The target was an NAD-binding protein from the Sphingomonadaceae, or possibly a single domain of it. Its sequence was: MIGGAQGNLRNHVVLAGCAPVGRLVGKVLKASGVPYIAIERDVDRLRIAQREGHPVIFGDAARYGVLEAAGVEDAGVVVCLLNSEARLEELVRHVRQLNPAVPVLVSTRDDRGLRPLVKAGATHIFPESQAAGLGLAAQTFIALGVPPAEALARVRAIRVRLNPELRALRPV

The starting binder, a helical miniprotein of 75 residues, was: SEDEDEDGDLSPEERFLRFLMEMVKYIKLRQEMMDLADAGELTEEKFQELAKKLGRKEFKKVMKALFEKLMKAQQ

In silico complex, binder last:
Amino acid sequence: MIGGAQGNLRNHVVLAGCAPVGRLVGKVLKASGVPYIAIERDVDRLRIAQREGHPVIFGDAARYGVLEAAGVEDAGVVVCLLNSEARLEELVRHVRQLNPAVPVLVSTRDDRGLRPLVKAGATHIFPESQAAGLGLAAQTFIALGVPPAEALARVRAIRVRLNPELRALRPV
Amino acid sequence: SEDEDEDGDLSPEERFLRFLMEMVKYIKLRQEMMDLADAGELTEEKFQELAKKLGRKEFKKVMKALFEKLMKAQQ
Repeated sequence: MIGGAQGNLRNHVVLAGCAPVGRLVGKVLKASGVPYIAIERDVDRLRIAQREGHPVIFGDAARYGVLEAAGVEDAGVVVCLLNSEARLEELVRHVRQLNPAVPVLVSTRDDRGLRPLVKAGATHIFPESQAAGLGLAAQTFIALGVPPAEALARVRAIRVRLNPELRALRPV
Repeated sequence: SEDEDEDGDLSPEERFLRFLMEMVKYIKLRQEMMDLADAGELTEEKFQELAKKLGRKEFKKVMKALFEKLMKAQQ
């Protein structure tokens, strides 16, 4: 018998992916008193999320059973932050199987995959891959007359705030 | 105000944060509407009061669809 938070999750936010952007969303939700559960398949990102106090399920958010365990059937919003177009489409499709009406908010890379995500049932798609969106923002600042040093500082500040692990992470 | 032209003056970070705060507002208003329905107190007037607090049309649409579903269940 489980009478804890998992048994009471309804009208909560499901965060599919708990990379730096997902952890930012989780911090806002926690500070606002909104219940949520994150899903992360990367053990290192899971460990960071757990250390920061985010409720998180270990698993692949593109899998139906993981979404079911996260309570998508009773969720108020699903936020999809996966960086694979195939996984995003599969995720949205499975969410719609579990919950035909829930708002599904998708962050996607630029121009590929938008039509399949809309067909699969996405409610709102915000066009931001972390690298492409920040790069475009910097060039937009410069085109609008922001001094280049300030434009780069704004992009770096946004990048650090959204992805603090990038400062510590060495890809090699 | 409306959710299109004001976003054009904001930095990408500000747009993202505004969207997150609207999502938070929607979740809380959704709960409030569900509570009203459970108490048998949900009306068109109450729905309109809640819905006008939302600034984004995609959340207003979902809120309206939920309202209609809850009113049918209240019968």

The site on the target centred on hydrophobic strand residues, including Val13, Val77 and Leu105, with His124 and Phe126 alongside. A helix bearing Val25 and Ser32 bordered it, as did loops carrying Asn11, Gly76, Pro103 and Thr123. The binder lay across it mainly through its first helix, with help from its third.

All structures and binding effects described here were predicted by computer, and none was measured in a laboratory. Each candidate carried replacements in the binder and was compared with the template, the best design up to that point.

The first candidate had phenylalanine in place of Ile27 and serine in place of Glu58. Ile27 had packed against target Val13, Val34, Gly76 and Val77, its backbone hydrogen-bonding to Asn11, while Glu58 had hydrogen-bonded to target His124. The pair rendered the binder far less potent in the prediction. No reliable pose emerged. A rigid ring may have fitted poorly among the valines, though the lost histidine bond could also have mattered.

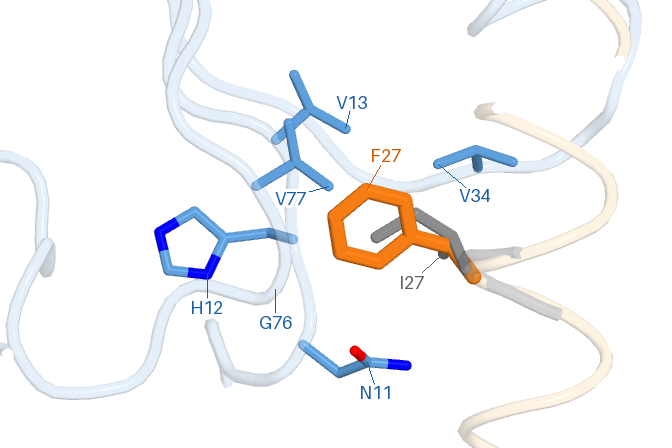
Phenylalanine (orange) in place of binder Ile27 (gray), with target Val13, Val34 and Val77 (blue). In every panel, a dashed line is a polar contact in that particular model; the text goes by what most predictions agree on, which may be fewer bonds.

Next came lysine in place of Pro12, which had no steady contact, and methionine in place of Tyr26, which had rested on target Val77 and Pro103. When these were introduced into the template, predicted binding was greatly weakened. The binder could not be placed with confidence, perhaps because a flexible chain replaced the flat ring poorly.

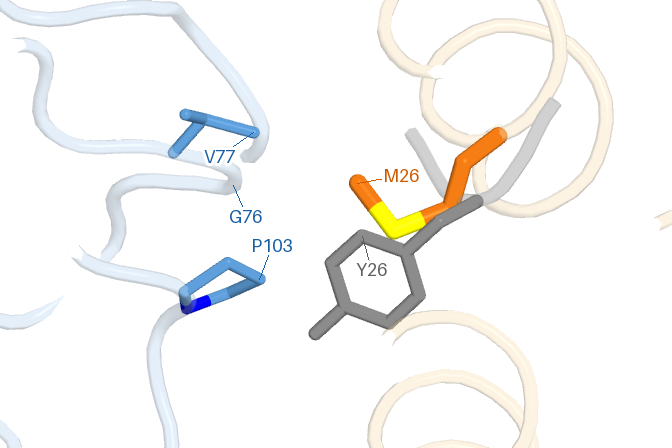
Methionine in place of Tyr26, with target Gly76, Val77 and Pro103.

Another candidate put tyrosine in place of Phe19 and methionine in place of Ile27. Phe19 had lain against target Leu105, His124 and Phe126, and Ile27 among the target's valines. In silico, affinity improved, and this candidate became the template. Tyr19 kept the same partners, while Met27 additionally packed against target Asn11 and His12. In a shifted pose, binder Tyr26 hydrogen-bonded to the backbone of target Gly76, and binder Met34 reached target Arg10. Methionine's longer, pliable chain may have suited the pocket, but neither replacement was tested alone.

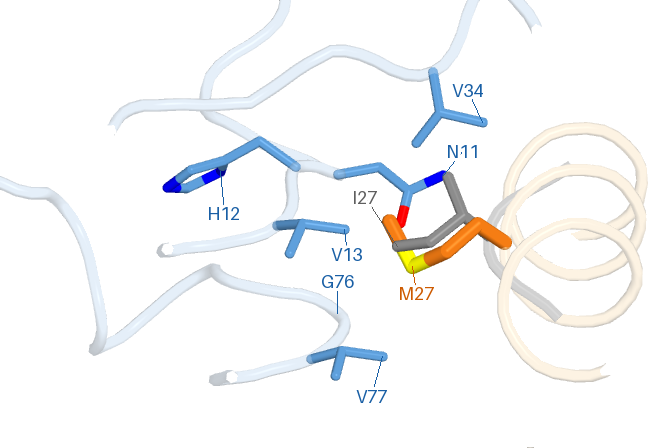
Methionine in place of Ile27, with target Asn11, His12, Val13 and Val34.

Arginine in place of Glu14, which had touched target Arg156, was paired with phenylalanine in place of Tyr26, the partner of target Gly76. Given these replacements, the model expected diminished binding. Phe26 still covered target Val77 and Pro103 but lacked the hydroxyl for the hydrogen bond, a plausible cause. Arg14 made no steady contact and may have been repelled by the target's arginine.

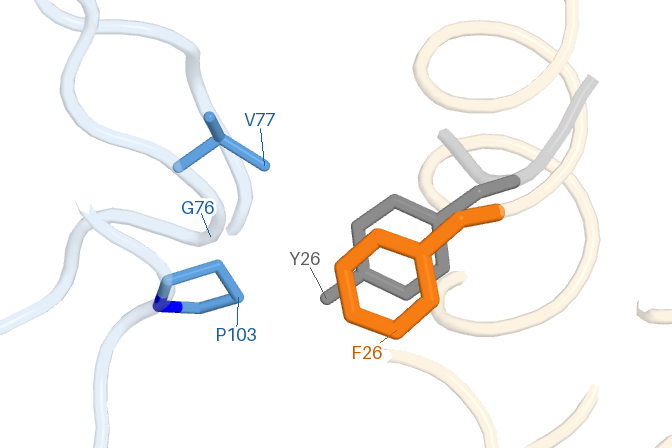
Phenylalanine in place of Tyr26, with target Gly76, Val77 and Pro103.

The following candidate had tyrosine in place of Glu13, which had touched target Leu134, and leucine in place of Arg30, which had hydrogen-bonded to target Asn11 and packed against Gly76. The combination was predicted to be highly unfavorable for binding. The binder adopted a different pose, with Tyr13 on target Arg10 and Leu30 on target Leu46 and Gln50. Losing the bond to Asn11 may have helped dislodge it.

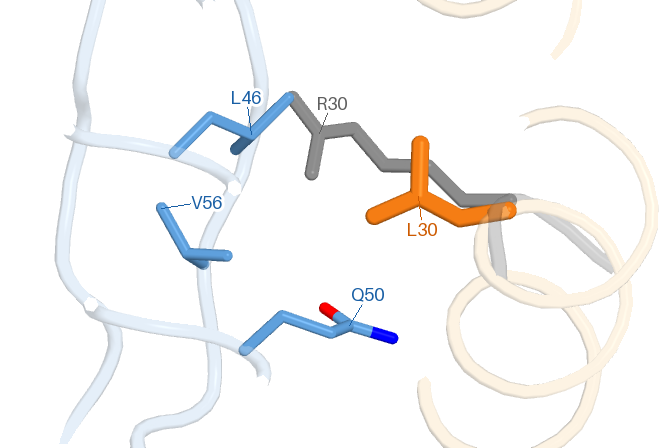
Leucine in place of Arg30, poses overlaid, with target Leu46, Gln50 and Val56.

Methionine in place of Pro12, which lacked a steady partner, came with tyrosine in place of Glu14, the neighbor of target Arg156. These left the modelled binder neither more nor less potent. Met12 grazed target Phe126, and Tyr14 held no lasting contact. The Arg156 contact thus seemed dispensable, which pointed toward the missing hydroxyl in the earlier Phe26 candidate.

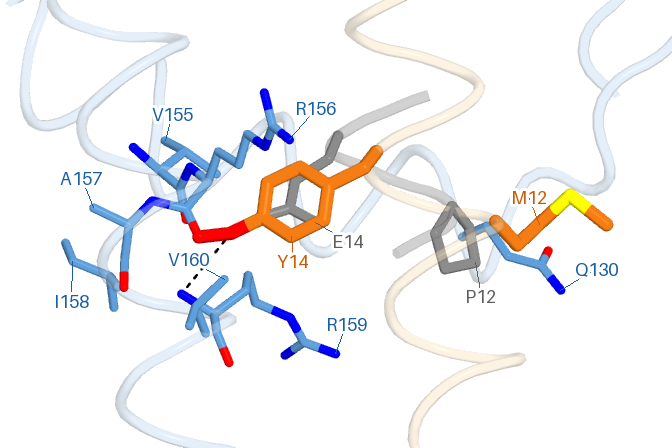
Methionine in place of Pro12 and tyrosine in place of Glu14, with target Gln130, Arg156 and Arg159.

Aspartate in place of Leu20, which had packed against target Val28, accompanied threonine in place of Tyr26, which had engaged target Gly76, Val77 and Pro103. When both entered the template, computed binding was sharply weakened. No dependable pose remained. Burying a charge against valine was probably costly, and threonine was likely too short to do the tyrosine's work.

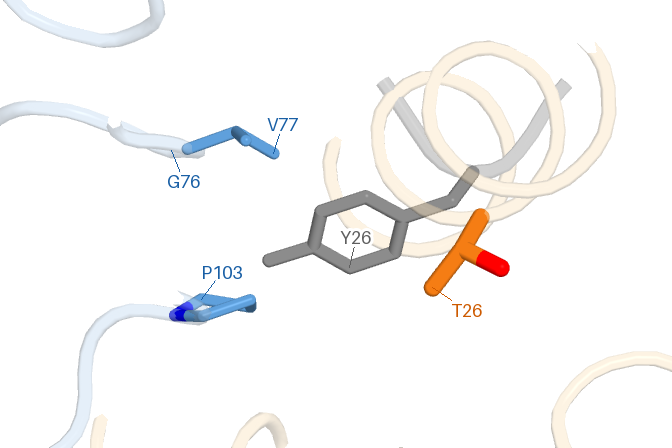
Threonine in place of Tyr26, with target Gly76, Val77 and Pro103.

Threonine in place of Tyr26 was also tried with threonine in place of Phe16, whose ring had touched target Val25 and Phe126. In silico, affinity declined steeply relative to the template. The binder's position was uncertain, plausibly because two aromatic anchors had gone at once.

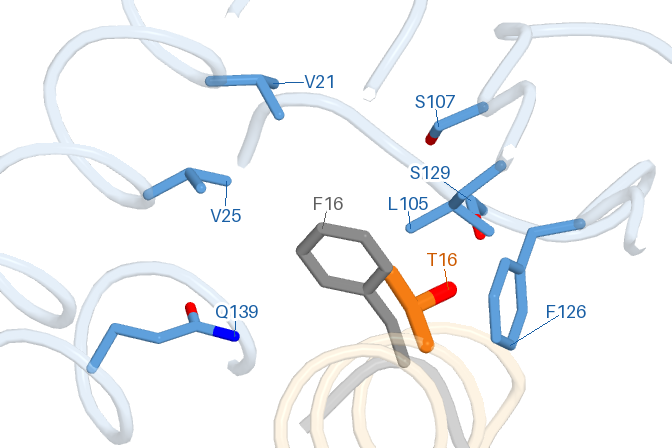
Threonine in place of Phe16, with target Val21, Val25 and Phe126.

One candidate carried only histidine in place of Leu20, the partner of target Val28. Given this replacement, the model expected greatly diminished binding. It found no convincing pose. Together with the aspartate result, this suggested that the target's nonpolar helix face tolerated polar side chains badly.

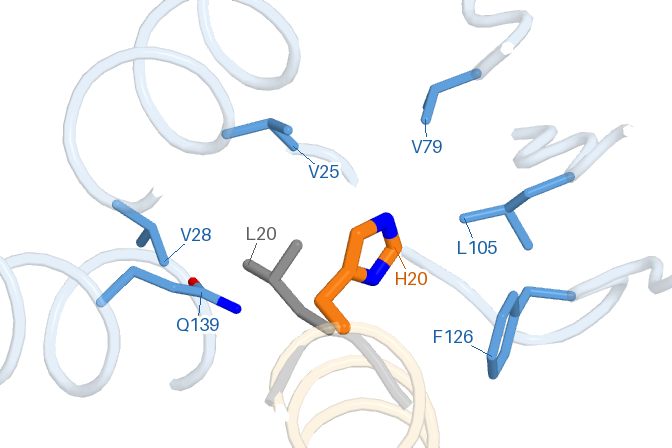
Histidine in place of Leu20, with target Val25, Val28 and Phe126.

Tyrosine in place of Glu58, which now lay against target Thr123, was also tested alone. It was computed to be strongly unfavorable for binding. No pose was well supported. The ring may have crowded this edge, or the acidic group may have been needed.

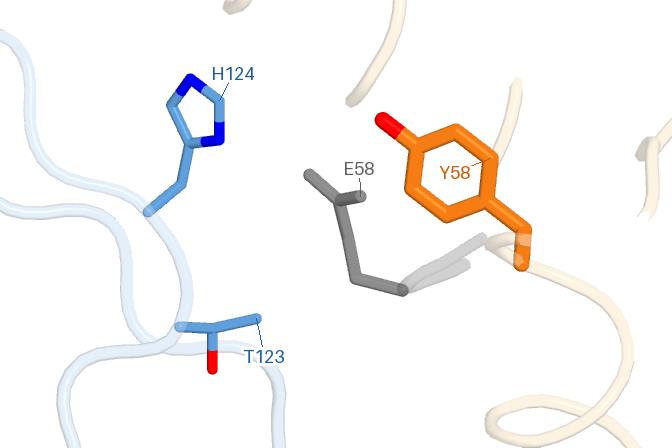
Tyrosine in place of Glu58, with target Thr123 and His124.

Glycine in place of Val24 removed a side chain that had rested on target Ser32. This rendered the binder much less potent in the prediction. It no longer docked reliably, probably because glycine both left a gap and loosened the middle of the main binding helix.

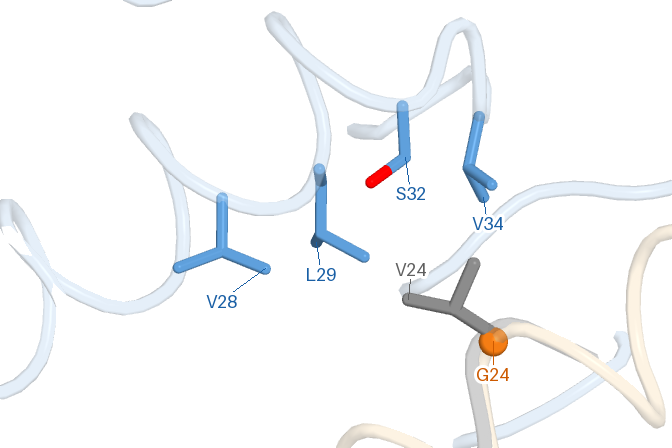
Glycine in place of Val24, with target Val28, Leu29, Ser32 and Val34.

Aspartate in place of Tyr26 was combined with tyrosine in place of Gln31. The old residues had hydrogen-bonded to target Gly76 and Asn11, respectively. When the pair was introduced, predicted binding was severely weakened. No trustworthy pose resulted. A short, charged side chain presumably could not cover target Val77 and Pro103, though Tyr31 may have contributed.

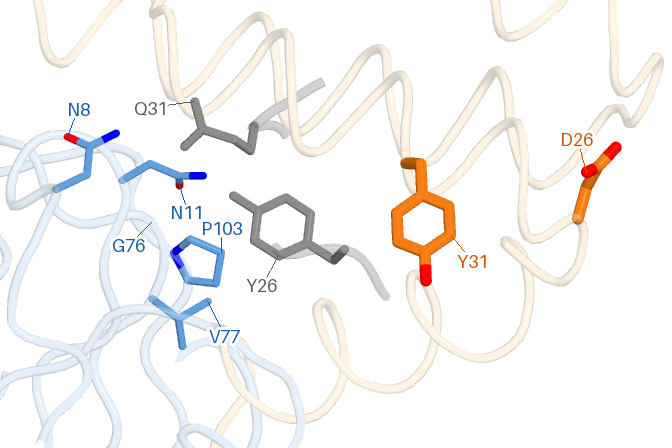
Aspartate in place of Tyr26 and tyrosine in place of Gln31, with target Asn11, Gly76 and Pro103.

Tryptophan in place of Leu10, which had brushed target Arg156, came with arginine in place of Tyr19, which had covered target Leu105, His124 and Phe126. In silico, affinity declined relative to the template. Trp10 found no steady partner. Arg19 left Leu105 and His124, hydrogen-bonding to the backbone of target Ile125 and lying against Phe126 and Pro127. Binder Val24 and Tyr26 also lost their links to target Ser32 and Gly76, so the new bond apparently did not repay the disruption.

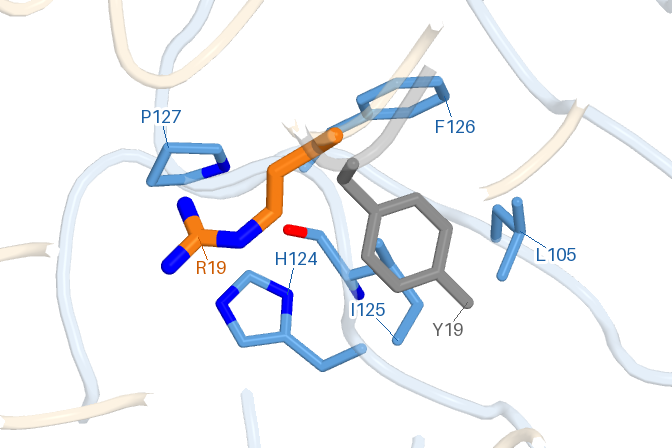
Arginine in place of Tyr19, with target Leu105, Ile125, Phe126 and Pro127.

Alanine in place of Pro12, which had no steady partner, joined serine in place of Phe16, the contact for target Val25 and Phe126. Given these, the model expected much diminished binding. The pose could not be established. Since position 12 had accepted methionine, the lost ring was the likelier cause.

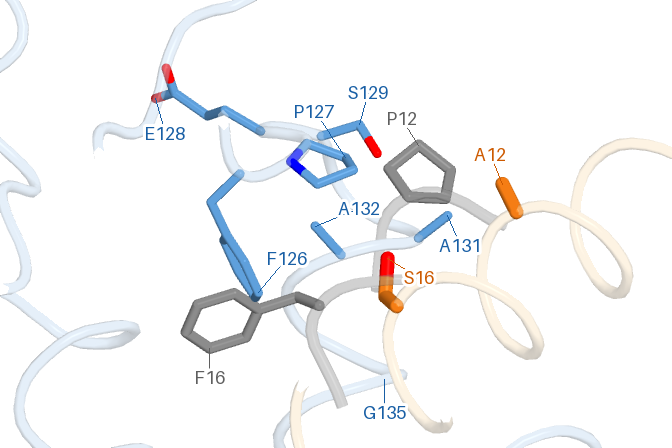
Serine in place of Phe16 and alanine in place of Pro12, with target Phe126 and Ala131.

Glycine in place of Val62 took away a third-helix side chain that had packed against target Pro103. The replacement was predicted to be favorable for binding, and the candidate became the template. Gly62 made no steady contact, but the pose shifted. Binder Lys69 formed a salt bridge with target Asp74, while a few contacts lapsed, including that of binder Met27 with target Val77. Removing bulk may have let the third helix settle differently.

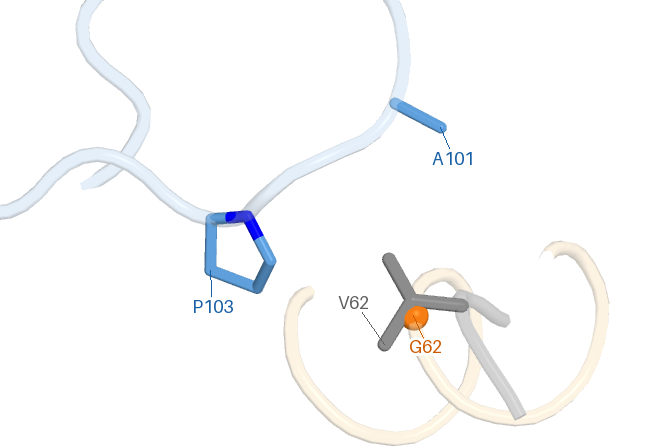
Glycine in place of Val62, with target Ala101 and Pro103.

Tryptophan in place of Glu4, a loop residue without steady contacts, was paired with serine in place of Gln31, which had hydrogen-bonded to target Asn11. These left the binder's predicted potency about the same. Trp4 only brushed target Leu166, and Ser31 barely reached Asn11. A salt bridge to target Arg159 passed from binder Glu13 to Glu14. The glutamine's bond seemed inessential, unless new contacts offset its loss.

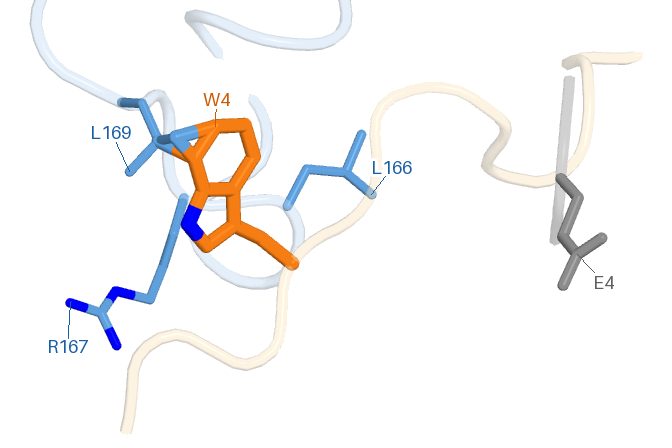
Tryptophan in place of Glu4, with target Leu166, Arg167 and Leu169.

Glycine in place of Arg15, which had grazed target Gln130, came with aspartate in place of Glu58, by then only loosely touching target Pro103, Thr123 and His124. When these were introduced, computed binding was improved, and the candidate became the template. Gly15 had no steady contact. In a shifted pose, Asp58 packed against Pro103 and Thr123 and hydrogen-bonded to the latter, while binder Arg56 bonded to that threonine's backbone and lay against His124. The shorter acid may have fitted more snugly, although its effect was not separated from the glycine's.

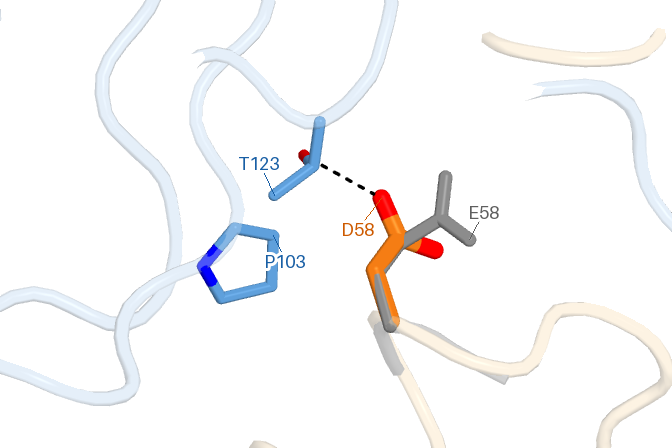
Aspartate in place of Glu58, with target Pro103 and Thr123.

Tyrosine in place of Phe47, which had no steady target contact, accompanied threonine in place of Arg56, which had engaged target Thr123, His124 and Pro171. In silico, affinity fell below the template's. Tyr47 likewise found no partner, Thr56 barely reached Pro171, and binder Asp58 lost its hydrogen bond to Thr123. The long arginine had probably supported both hydrogen bonds at this edge.

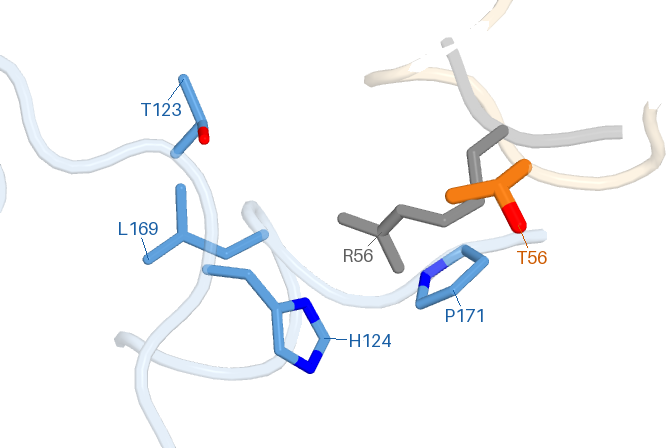
Threonine in place of Arg56, with target Thr123, His124 and Pro171.

The best design overall carried Gly15, Tyr19, Met27, Asp58 and Gly62. It was predicted to bind far better than the starting binder, with a confidently modelled interface. Its sequence was: SEDEDEDGDLSPEEGFLRYLMEMVKYMKLRQEMMDLADAGELTEEKFQELAKKLGRKDFKKGMKALFEKLMKAQQ

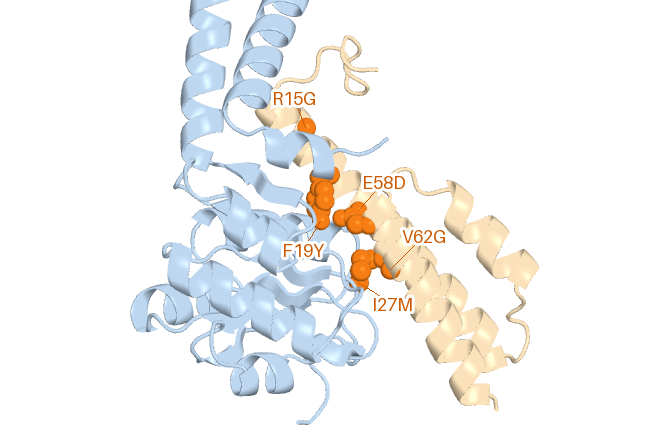
The final complex, with the target pale blue, the binder pale orange and the replaced side chains as orange spheres.

Overall, the predictions favored a hydrophobic face on the binder's first helix: aromatic rings at 16 and 19 for target Phe126, Leu105 and His124, leucine at 20 and valine at 24 against the target's helix, and methionine at 27 beside target Val13 and Val34. Tyrosine at 26 supplied both a ring for target Val77 and Pro103 and a hydroxyl for Gly76. At the rim, they favored binder Arg30 toward target Asn11, binder Arg56 and Asp58 around target Thr123, and glycine at 62, which came with the salt bridge from binder Lys69 to target Asp74. They argued against polar residues at 16 and 20, arginine at 19, glycine at 24, a bulky ring at 58 and giving up Tyr26, although the evidence at 16, 19 and 26 came only from paired replacements.